The binder covered a surface of the branched-chain amino acid ABC transporter substrate-binding protein made mostly of strands, with a polar loop and part of a helix at its margins. Hydrophobic side chains lay there among charged ones and exposed backbone. The binder was an antibody Fv, and each chain is numbered sequentially, without an antibody scheme. All structures and outcomes here were computed, not measured.

Target sequence: MSIEDTNKIDMIGILKNNESVISLGITDHLSWNDEINNHLFLLQEKINSYLRFIESGEIYESFPTAKGKVDFLIEVFFQYKIPQECINFLDKVNELLSSTNIRLRYEETDNC

Starting design: VH: EVQLVESGGGLVQPGGSLRLSCAASGFSLSQADMNWVRQAPGKGLEWVGEINTYTKTPTTHYAESVKGRFTISRDDSKNSLYLQMNSLKTEDTAVYYCARERSGMTESGYYSRGLDPWGQGTTVTVSS VL: DIVMTQTPLSLSVTPGQPASISCKSSQSLLNINGNTGLNWVLQKPGQSPQRLIYEVSNRASGVPDRFSGSGSGTDFTLKISRVEAEDVGVYYCMQSLTFITFGQGTKLEIK

Predicted complex (target, then binder):
Amino acid sequence: MSIEDTNKIDMIGILKNNESVISLGITDHLSWNDEINNHLFLLQEKINSYLRFIESGEIYESFPTAKGKVDFLIEVFFQYKIPQECINFLDKVNELLSSTNIRLRYEETDNC
Amino acid sequence: EVQLVESGGGLVQPGGSLRLSCAASGFSLSQADMNWVRQAPGKGLEWVGEINTYTKTPTTHYAESVKGRFTISRDDSKNSLYLQMNSLKTEDTAVYYCARERSGMTESGYYSRGLDPWGQGTTVTVSS
Amino acid sequence: DIVMTQTPLSLSVTPGQPASISCKSSQSLLNINGNTGLNWVLQKPGQSPQRLIYEVSNRASGVPDRFSGSGSGTDFTLKISRVEAEDVGVYYCMQSLTFITFGQGTKLEIK
Repeated sequence: MSIEDTNKIDMIGILKNNESVISLGITDHLSWNDEINNHLFLLQEKINSYLRFIESGEIYESFPTAKGKVDFLIEVFFQYKIPQECINFLDKVNELLSSTNIRLRYEETDNC
Repeated sequence: EVQLVESGGGLVQPGGSLRLSCAASGFSLSQADMNWVRQAPGKGLEWVGEINTYTKTPTTHYAESVKGRFTISRDDSKNSLYLQMNSLKTEDTAVYYCARERSGMTESGYYSRGLDPWGQGTTVTVSS
Repeated sequence: DIVMTQTPLSLSVTPGQPASISCKSSQSLLNINGNTGLNWVLQKPGQSPQRLIYEVSNRASGVPDRFSGSGSGTDFTLKISRVEAEDVGVYYCMQSLTFITFGQGTKLEIK
């Protein structure tokens, strides 16, 4: 359902204008008012679950349209405006992914 | 607040060059897919090109009418988008807008949420 | 290239009356994920364009509920249930399936 369901892939599909890229989506419905570190931990665990799903090859069994594709985009869709701590965390994740074919982006909903 | 502001428009002779800028605030261009759209006087909207961030190296695409003459680039440190226009023709006379393409995803897949926001536009006049 | 055709190109409406604008695409706007890349954009006099509706029927933030979009495949419609003076401007349909293409625009005027 969302970042609280760490073993679930919330969304998966083909990227607009580039059918060679598989896009995976994470929904984050939680506010940032309380316990930022707990929220970041949930987000980290959710991202790690997605990375395992891709790197283990399970994605090719679960989403056969992905067969033959090797480029991936993970997008996080935040319901609430994210704090600087979250931006810093996501930047570090992208640094760790720099040697891979996996890119991470985020988008805040229309309420920002 | 999320905002786009274009600048750099002006009067130029056919065959000349001009560089337009689009300053973004309230979001990071490194996280965004951006488009240039133009509008000739008294005419409708015409797509010019895009720059996207689907992969680590940004990818650009152009309308056939400008391909080979126009180049889209960005400078993430300035959070600014650029349109370099070379070999300008009178038919390139228009107001030029930058716009952010939004995205969304459901359990059925990825979809476009259209262009939002748009800048105020900057006017390019190509005349001898 | 995907061609977008709007009808009518001009529309004059008495305040309080409905308006309807048709948009047809040269090919289906349905993507591989089952979403449809059809949008509506409004340009009010002297202003830059603004997003009105995305993915056929979703109103952008701040758009009144008198605006509605419908359609599928290649045939789409924008309706305004009760036209108000602030609705004057040019309405464009816009496909976002393969890059971007706009319709010719429909100018809405109050008579």

Binder residues are marked heavy or light. At the start, heavy CDR-H1 and CDR-H2 met the target strand carrying R103 and R105. Heavy CDR-H3 formed salt bridges with target K16 and E107 and reached a hydrophobic patch around target M11 and F77, while the light chain lay along the target loop from I14 to N17. Each variant was made from the best design so far, the incumbent.

## Heavy T53Y

With heavy T53Y in CDR-H2, the predicted association with the target seemed to hold. The threonine had hydrogen bonded to target R105, whereas the tyrosine rested against target R103, which lost its bond to the heavy S30 backbone. New packing may have offset the lost polar contacts. The starting design remained the incumbent.

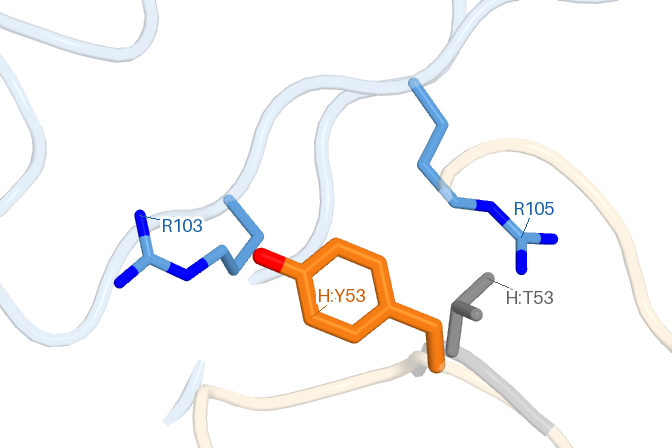
Heavy T53Y near target R103 and R105, with the old side chain gray, the new one orange and target residues blue. Throughout, dashed lines are the polar contacts of just the one model drawn; a bond that most other predictions lack is treated as absent in the text.

## Heavy T106D/R113P

Within CDR-H3, heavy T106D/R113P increased the predicted affinity, and the variant became the incumbent. Heavy position 106 only grazed target M11 with either residue. The proline gave up the arginine's salt bridge to target E107 and made no lasting contact, and heavy S103 also lost a hydrogen bond to that glutamate. These losses did not explain the gain, and neither mutation could be credited alone.

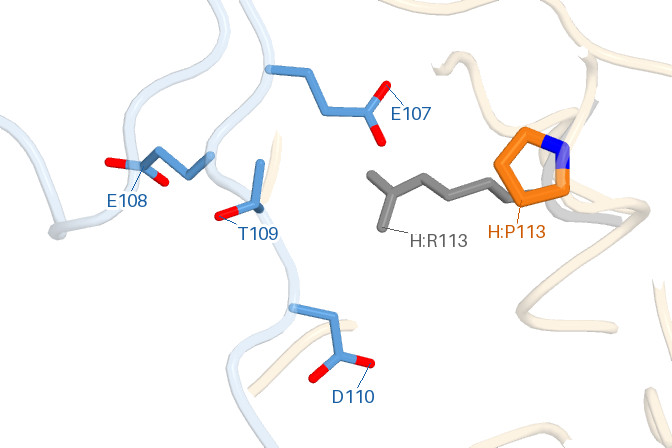
Heavy R113P beside target E107, E108, T109 and D110.

## Heavy E50V

Of the incumbent and the heavy E50V variant, the better predicted binder was the incumbent. This CDR-H2 glutamate had only brushed target N17, and valine made no consistent contact. The bond between the heavy S30 backbone and target R103 disappeared too, so the cost may have been indirect, through the seating of the loops.

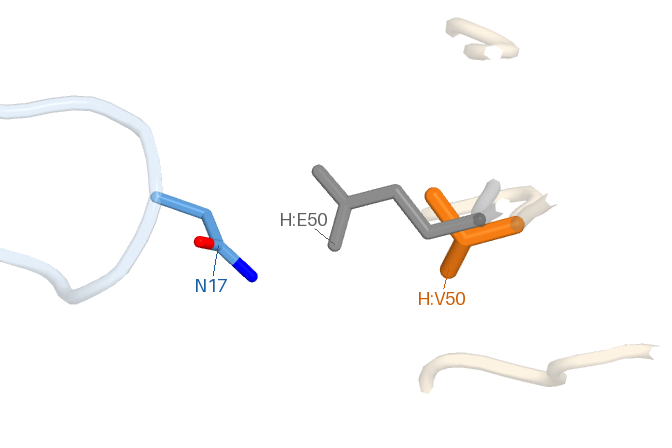
Heavy E50V near target N17.

## Heavy Y54E

Carrying heavy Y54E in CDR-H2, the binder was predicted to bind less readily, and the mutation was dropped. The tyrosine had lain against target L15 and R105. Glutamate kept the leucine contact and hydrogen bonded to target N18, but no longer packed against the arginine. Although neighboring residues also gained hydrogen bonds, these apparently did not replace the broad surface of the ring.

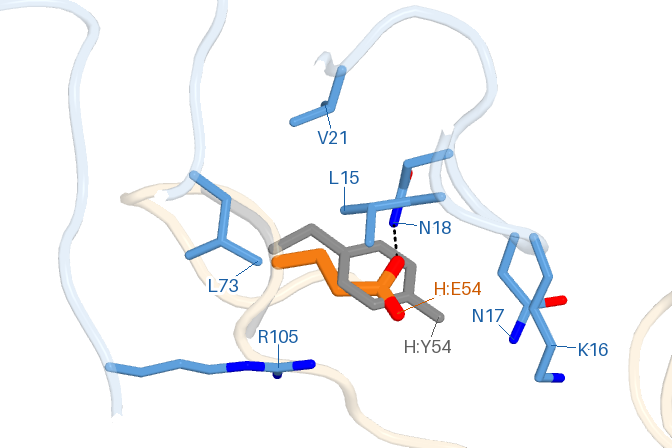
Heavy Y54E among target L15, N18 and R105.

## Heavy K56H

As for heavy K56H in CDR-H2, modelled binding improved, and the mutation was carried forward. Lysine had touched target S98 and bonded to its backbone. Histidine bonded to the backbone of target L97 and I102 and nestled against both, as well as target S98 and R103. The heavy T55 backbone also gained a bond to target R103. A compact, polar ring seemed to suit this turn from helix into strand, where it could pack and hydrogen bond at once.

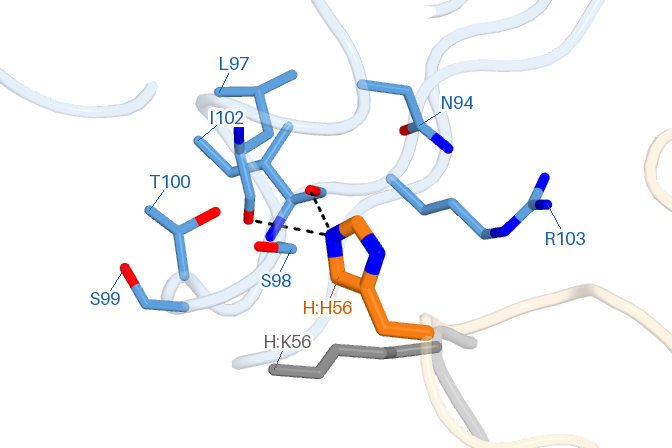
Heavy K56H with target L97, S98, I102 and R103.

## Heavy H56K/light I32S

Versus the incumbent, heavy H56K/light I32S was predicted to bind about equally well, and was not adopted. The restored lysine bonded to the backbone of target L97, T100 and I102, but packed only against target S98. In CDR-L1, serine replaced packing against target I14 with a hydrogen bond to its backbone, and a bond to target N17 was lost. The mutations could have been individually neutral or could have cancelled out.

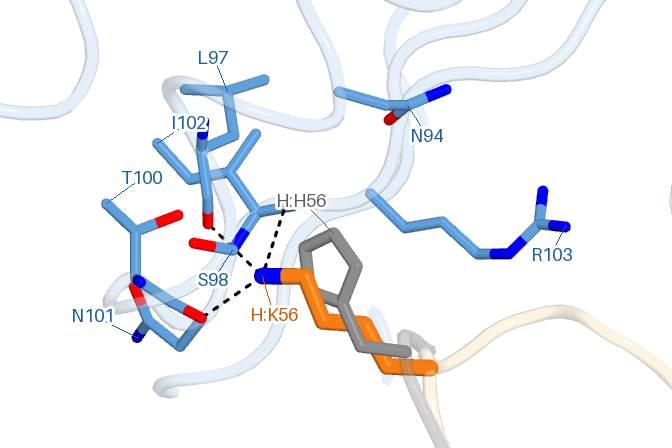
Heavy H56K with target L97, S98, T100 and I102.

## Heavy S28I

With heavy S28I in CDR-H1, the computed association seemed little changed, and the incumbent stayed. Serine had made no stable contact, and isoleucine merely skimmed target Y106. Heavy S103 gained a hydrogen bond to target R105 without evident benefit. The mutated position was probably too peripheral for added hydrophobic surface to matter.

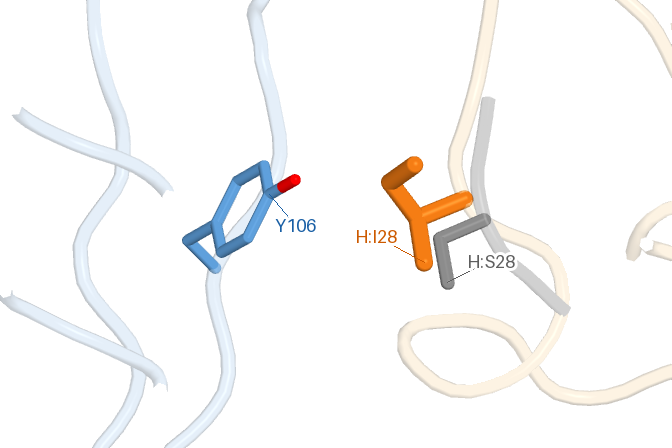
Heavy S28I near target Y106.

## Heavy D33W/T55Y

Within the binder, heavy D33W/T55Y sharply decreased the predicted affinity, and both mutations were discarded. In CDR-H1, tryptophan exchanged the aspartate's salt bridge to target R105 for packing against target L15 and K16. In CDR-H2, tyrosine added hydrogen bonds to target D71 and the N101 backbone. Meanwhile heavy S30, T53 and H56 lost bonds to target R103, R105 and L97, respectively. Removing the arginine's charge partner was a plausible cause, but crowding by either large ring could also have contributed.

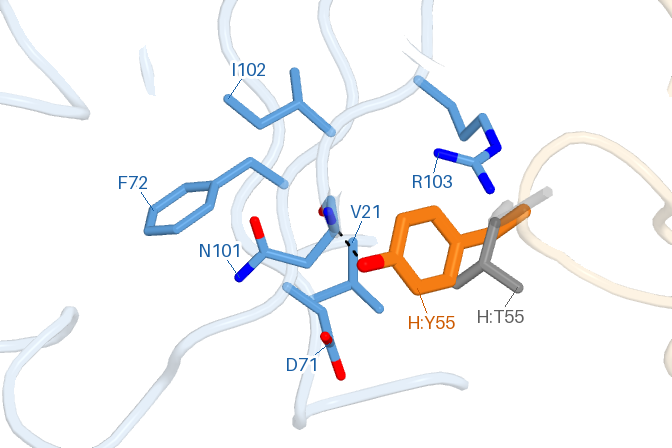
Heavy T55Y beside target D71, N101 and R103.

## Heavy E101Y

Between the incumbent and heavy E101Y, the incumbent was by far the better predicted binder. The CDR-H3 glutamate had formed a salt bridge with target K16, to which tyrosine offered only a neutral hydrogen bond. The binder also shifted on the target, losing contacts that included the bond from heavy S103 to target E75. The charge pair probably helped to fix the whole pose.

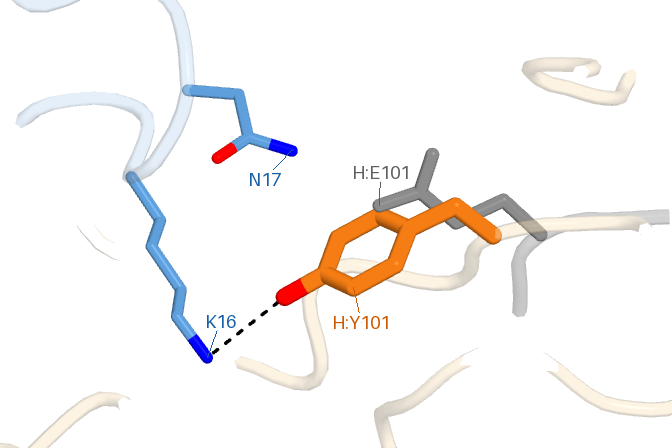
Heavy E101Y beside target K16 and N17.

## Heavy T55H/S112D

Bearing heavy T55H/S112D, the binder was expected to bind much as before, so the incumbent stood. Histidine preserved the threonine's packing against target D71 and its backbone bond to target R103. In CDR-H3, aspartate turned a faint contact with target K16 into a salt bridge. That lysine already had a partner in heavy E101, so another acid may have gained little beyond the cost of shedding its water.

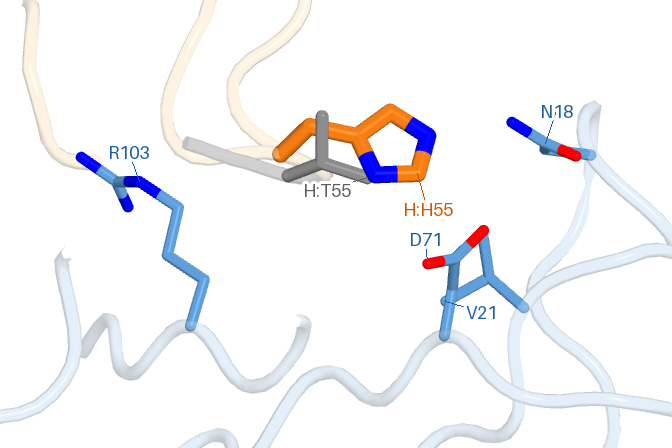
Heavy T55H near target D71 and R103.

## Light N33L

In the case of light N33L in CDR-L1, predicted binding suffered greatly, and the asparagine was kept. Both residues lay against target G13, but leucine could not reproduce the amide's hydrogen bond to the backbone of target I14. Some heavy chain contacts also rearranged. Covering a backbone polar group without supplying a partner was a likely source of the penalty.

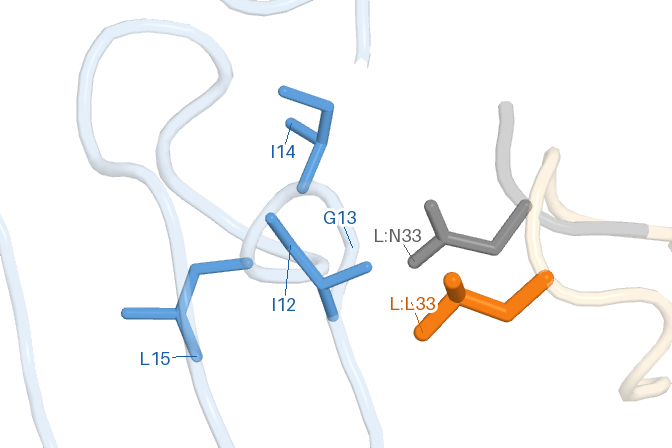
Light N33L along target I12, G13, I14 and L15.

## Heavy M105T

Compared with the incumbent, heavy M105T in CDR-H3 bound worse in the prediction and was set aside. Methionine had stretched across target M11, I12, S23, L24 and F77, of which threonine reached only M11 and F77. Heavy Y110 also traded contact with target L15 and K16 for F77. The short, polar side chain probably left this largely hydrophobic patch underfilled.

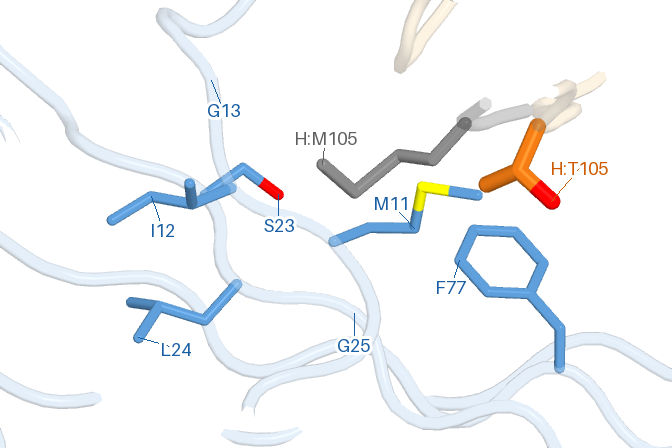
Heavy M105T among target M11, I12, S23, L24 and F77.

## Heavy Y54V

With heavy Y54V, the modelled association seemed to deteriorate, and tyrosine stayed. In this incumbent it had contacted target L15 and E19 and hydrogen bonded to target K16. Valine packed against target L15, N18 and L73 without that bond. Since both an acid and a small hydrophobe had fallen short, the site appeared to favor a large aromatic residue.

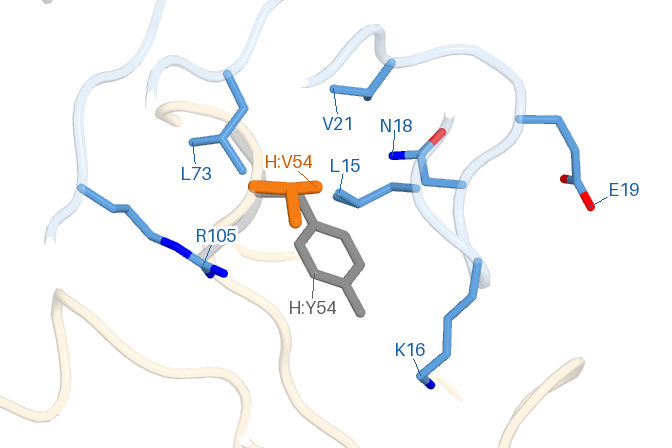
Heavy Y54V among target L15, K16, N18, E19 and L73.

## Heavy D106T

Within CDR-H3, the reversion heavy D106T increased the predicted affinity and gave a new incumbent. Aspartate had scarcely reached target M11, and threonine scarcely reached target M1, so direct contacts explained little. Elsewhere, heavy N52 gained a bond to target E19 and heavy Y54 met target V21 and R105, while heavy M105 left target I12 and S23. The result suggested that heavy R113P had driven the earlier paired gain, though it was never tried alone.

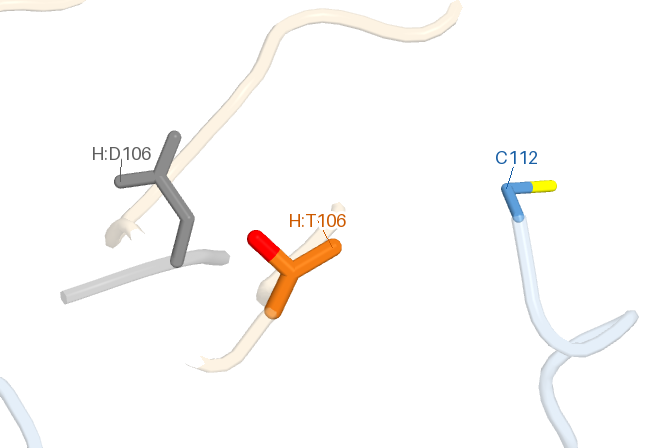
Heavy D106T with target C112, the old binder laid onto the new pose.

## Heavy H56K

Of the incumbent and the heavy H56K variant, the prediction strongly favored the incumbent. Lysine still found backbone partners at target L97, S98 and T100, but lost the ring's packing against target L97, I102 and R103. This supported the idea that shape mattered here as well as hydrogen bonding. Light I32S may have compensated in the earlier pairing, although that variant also differed at heavy position 106.

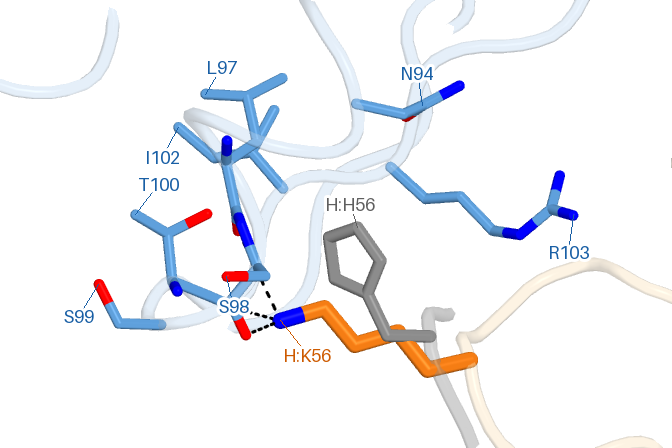
Heavy H56K with target L97, S98, T100, I102 and R103.

## Heavy M105F

Given heavy M105F, the binder was predicted to bind less readily, and methionine was retained. Phenylalanine kept contact with target M11, G25 and F77 but exchanged target I26 and T27 for S23 and L24. The recently gained contacts of heavy N52 and Y54 vanished. Together with the threonine result, this suggested that the patch needed flexibility as well as hydrophobic reach.

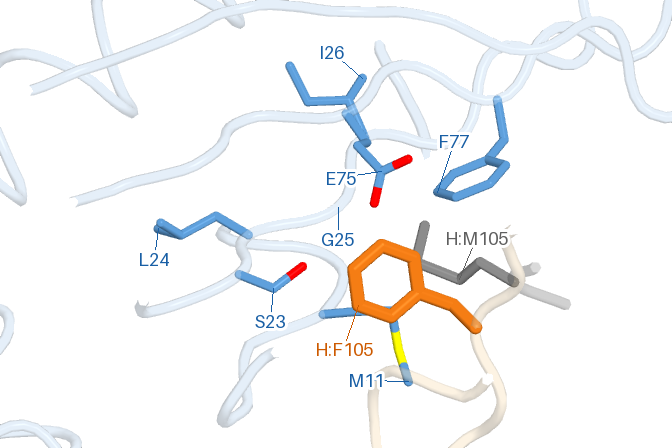
Heavy M105F among target M11, S23, L24, G25, I26 and F77.

## Heavy N52G/light L97Y

As for heavy N52G/light L97Y, computed binding suffered, and the incumbent stayed. Glycine in CDR-H2 removed the hydrogen bond to target E19. In CDR-L3, leucine had packed against target N17 and shared a backbone-to-backbone bond with it, whereas tyrosine only skirted target K16 and N17. Both mutations gave up contacts with the same target loop, so the cost could not be assigned to either.

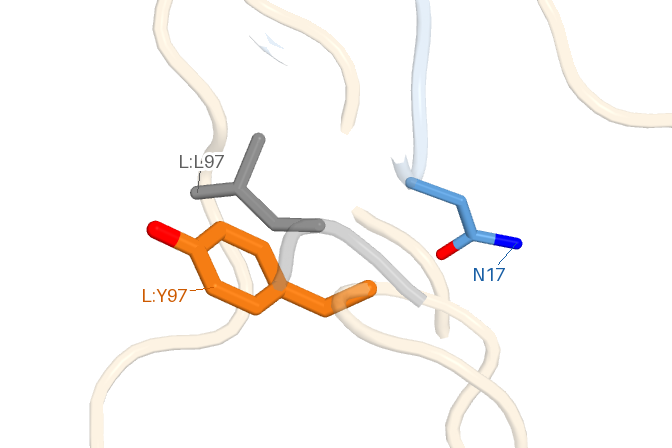
Light L97Y near target N17.

## The final design and what the predictions favored

The best design came from the heavy D106T reversion and differed from the start only by heavy K56H/R113P. It was predicted to bind far better than the starting design, and its interface was modelled with confidence.

Final design: VH: EVQLVESGGGLVQPGGSLRLSCAASGFSLSQADMNWVRQAPGKGLEWVGEINTYTHTPTTHYAESVKGRFTISRDDSKNSLYLQMNSLKTEDTAVYYCARERSGMTESGYYSPGLDPWGQGTTVTVSS VL: DIVMTQTPLSLSVTPGQPASISCKSSQSLLNINGNTGLNWVLQKPGQSPQRLIYEVSNRASGVPDRFSGSGSGTDFTLKISRVEAEDVGVYYCMQSLTFITFGQGTKLEIK

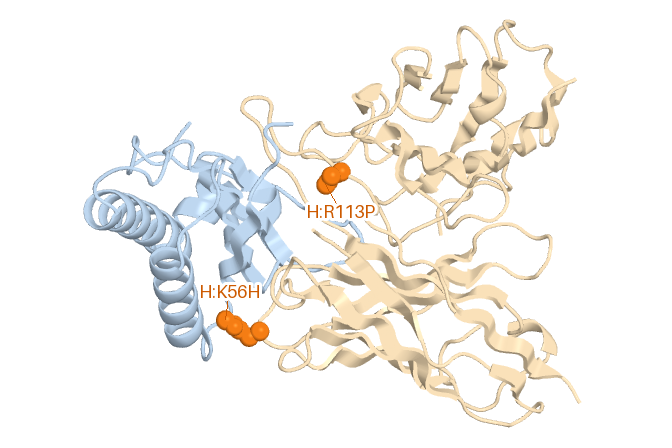
The whole final complex, with the target pale blue, the binder pale orange and the side chains that differ from the start as orange spheres.

The predictions favored a binder that paired the target's basic residues and satisfied its exposed backbone. The clearest preferences were an acid at heavy 101 for target K16, a hydrogen-bonding amide at light 33 for the backbone of target I14, and histidine at heavy 56 against target L97, I102 and R103. Packing was best served by an aromatic tyrosine at heavy 54 near target L15 and a long, flexible methionine at heavy 105 across target M11 and F77.

Paired mutations gave less certain support to aspartate at heavy 33 opposite target R105, asparagine at heavy 52, leucine at light 97 and proline at heavy 113. Threonine was preferred to aspartate at heavy 106, for reasons its own contacts did not reveal, while heavy 28 and 53 tolerated the substitutions tried.

The changes to avoid, by these predictions, were neutralizing heavy E101 or E50, putting a hydrophobe in place of light N33, removing the rings at heavy 54 and 56, and shortening or stiffening heavy M105. An extra salt bridge or hydrogen bond did not by itself signal better predicted binding.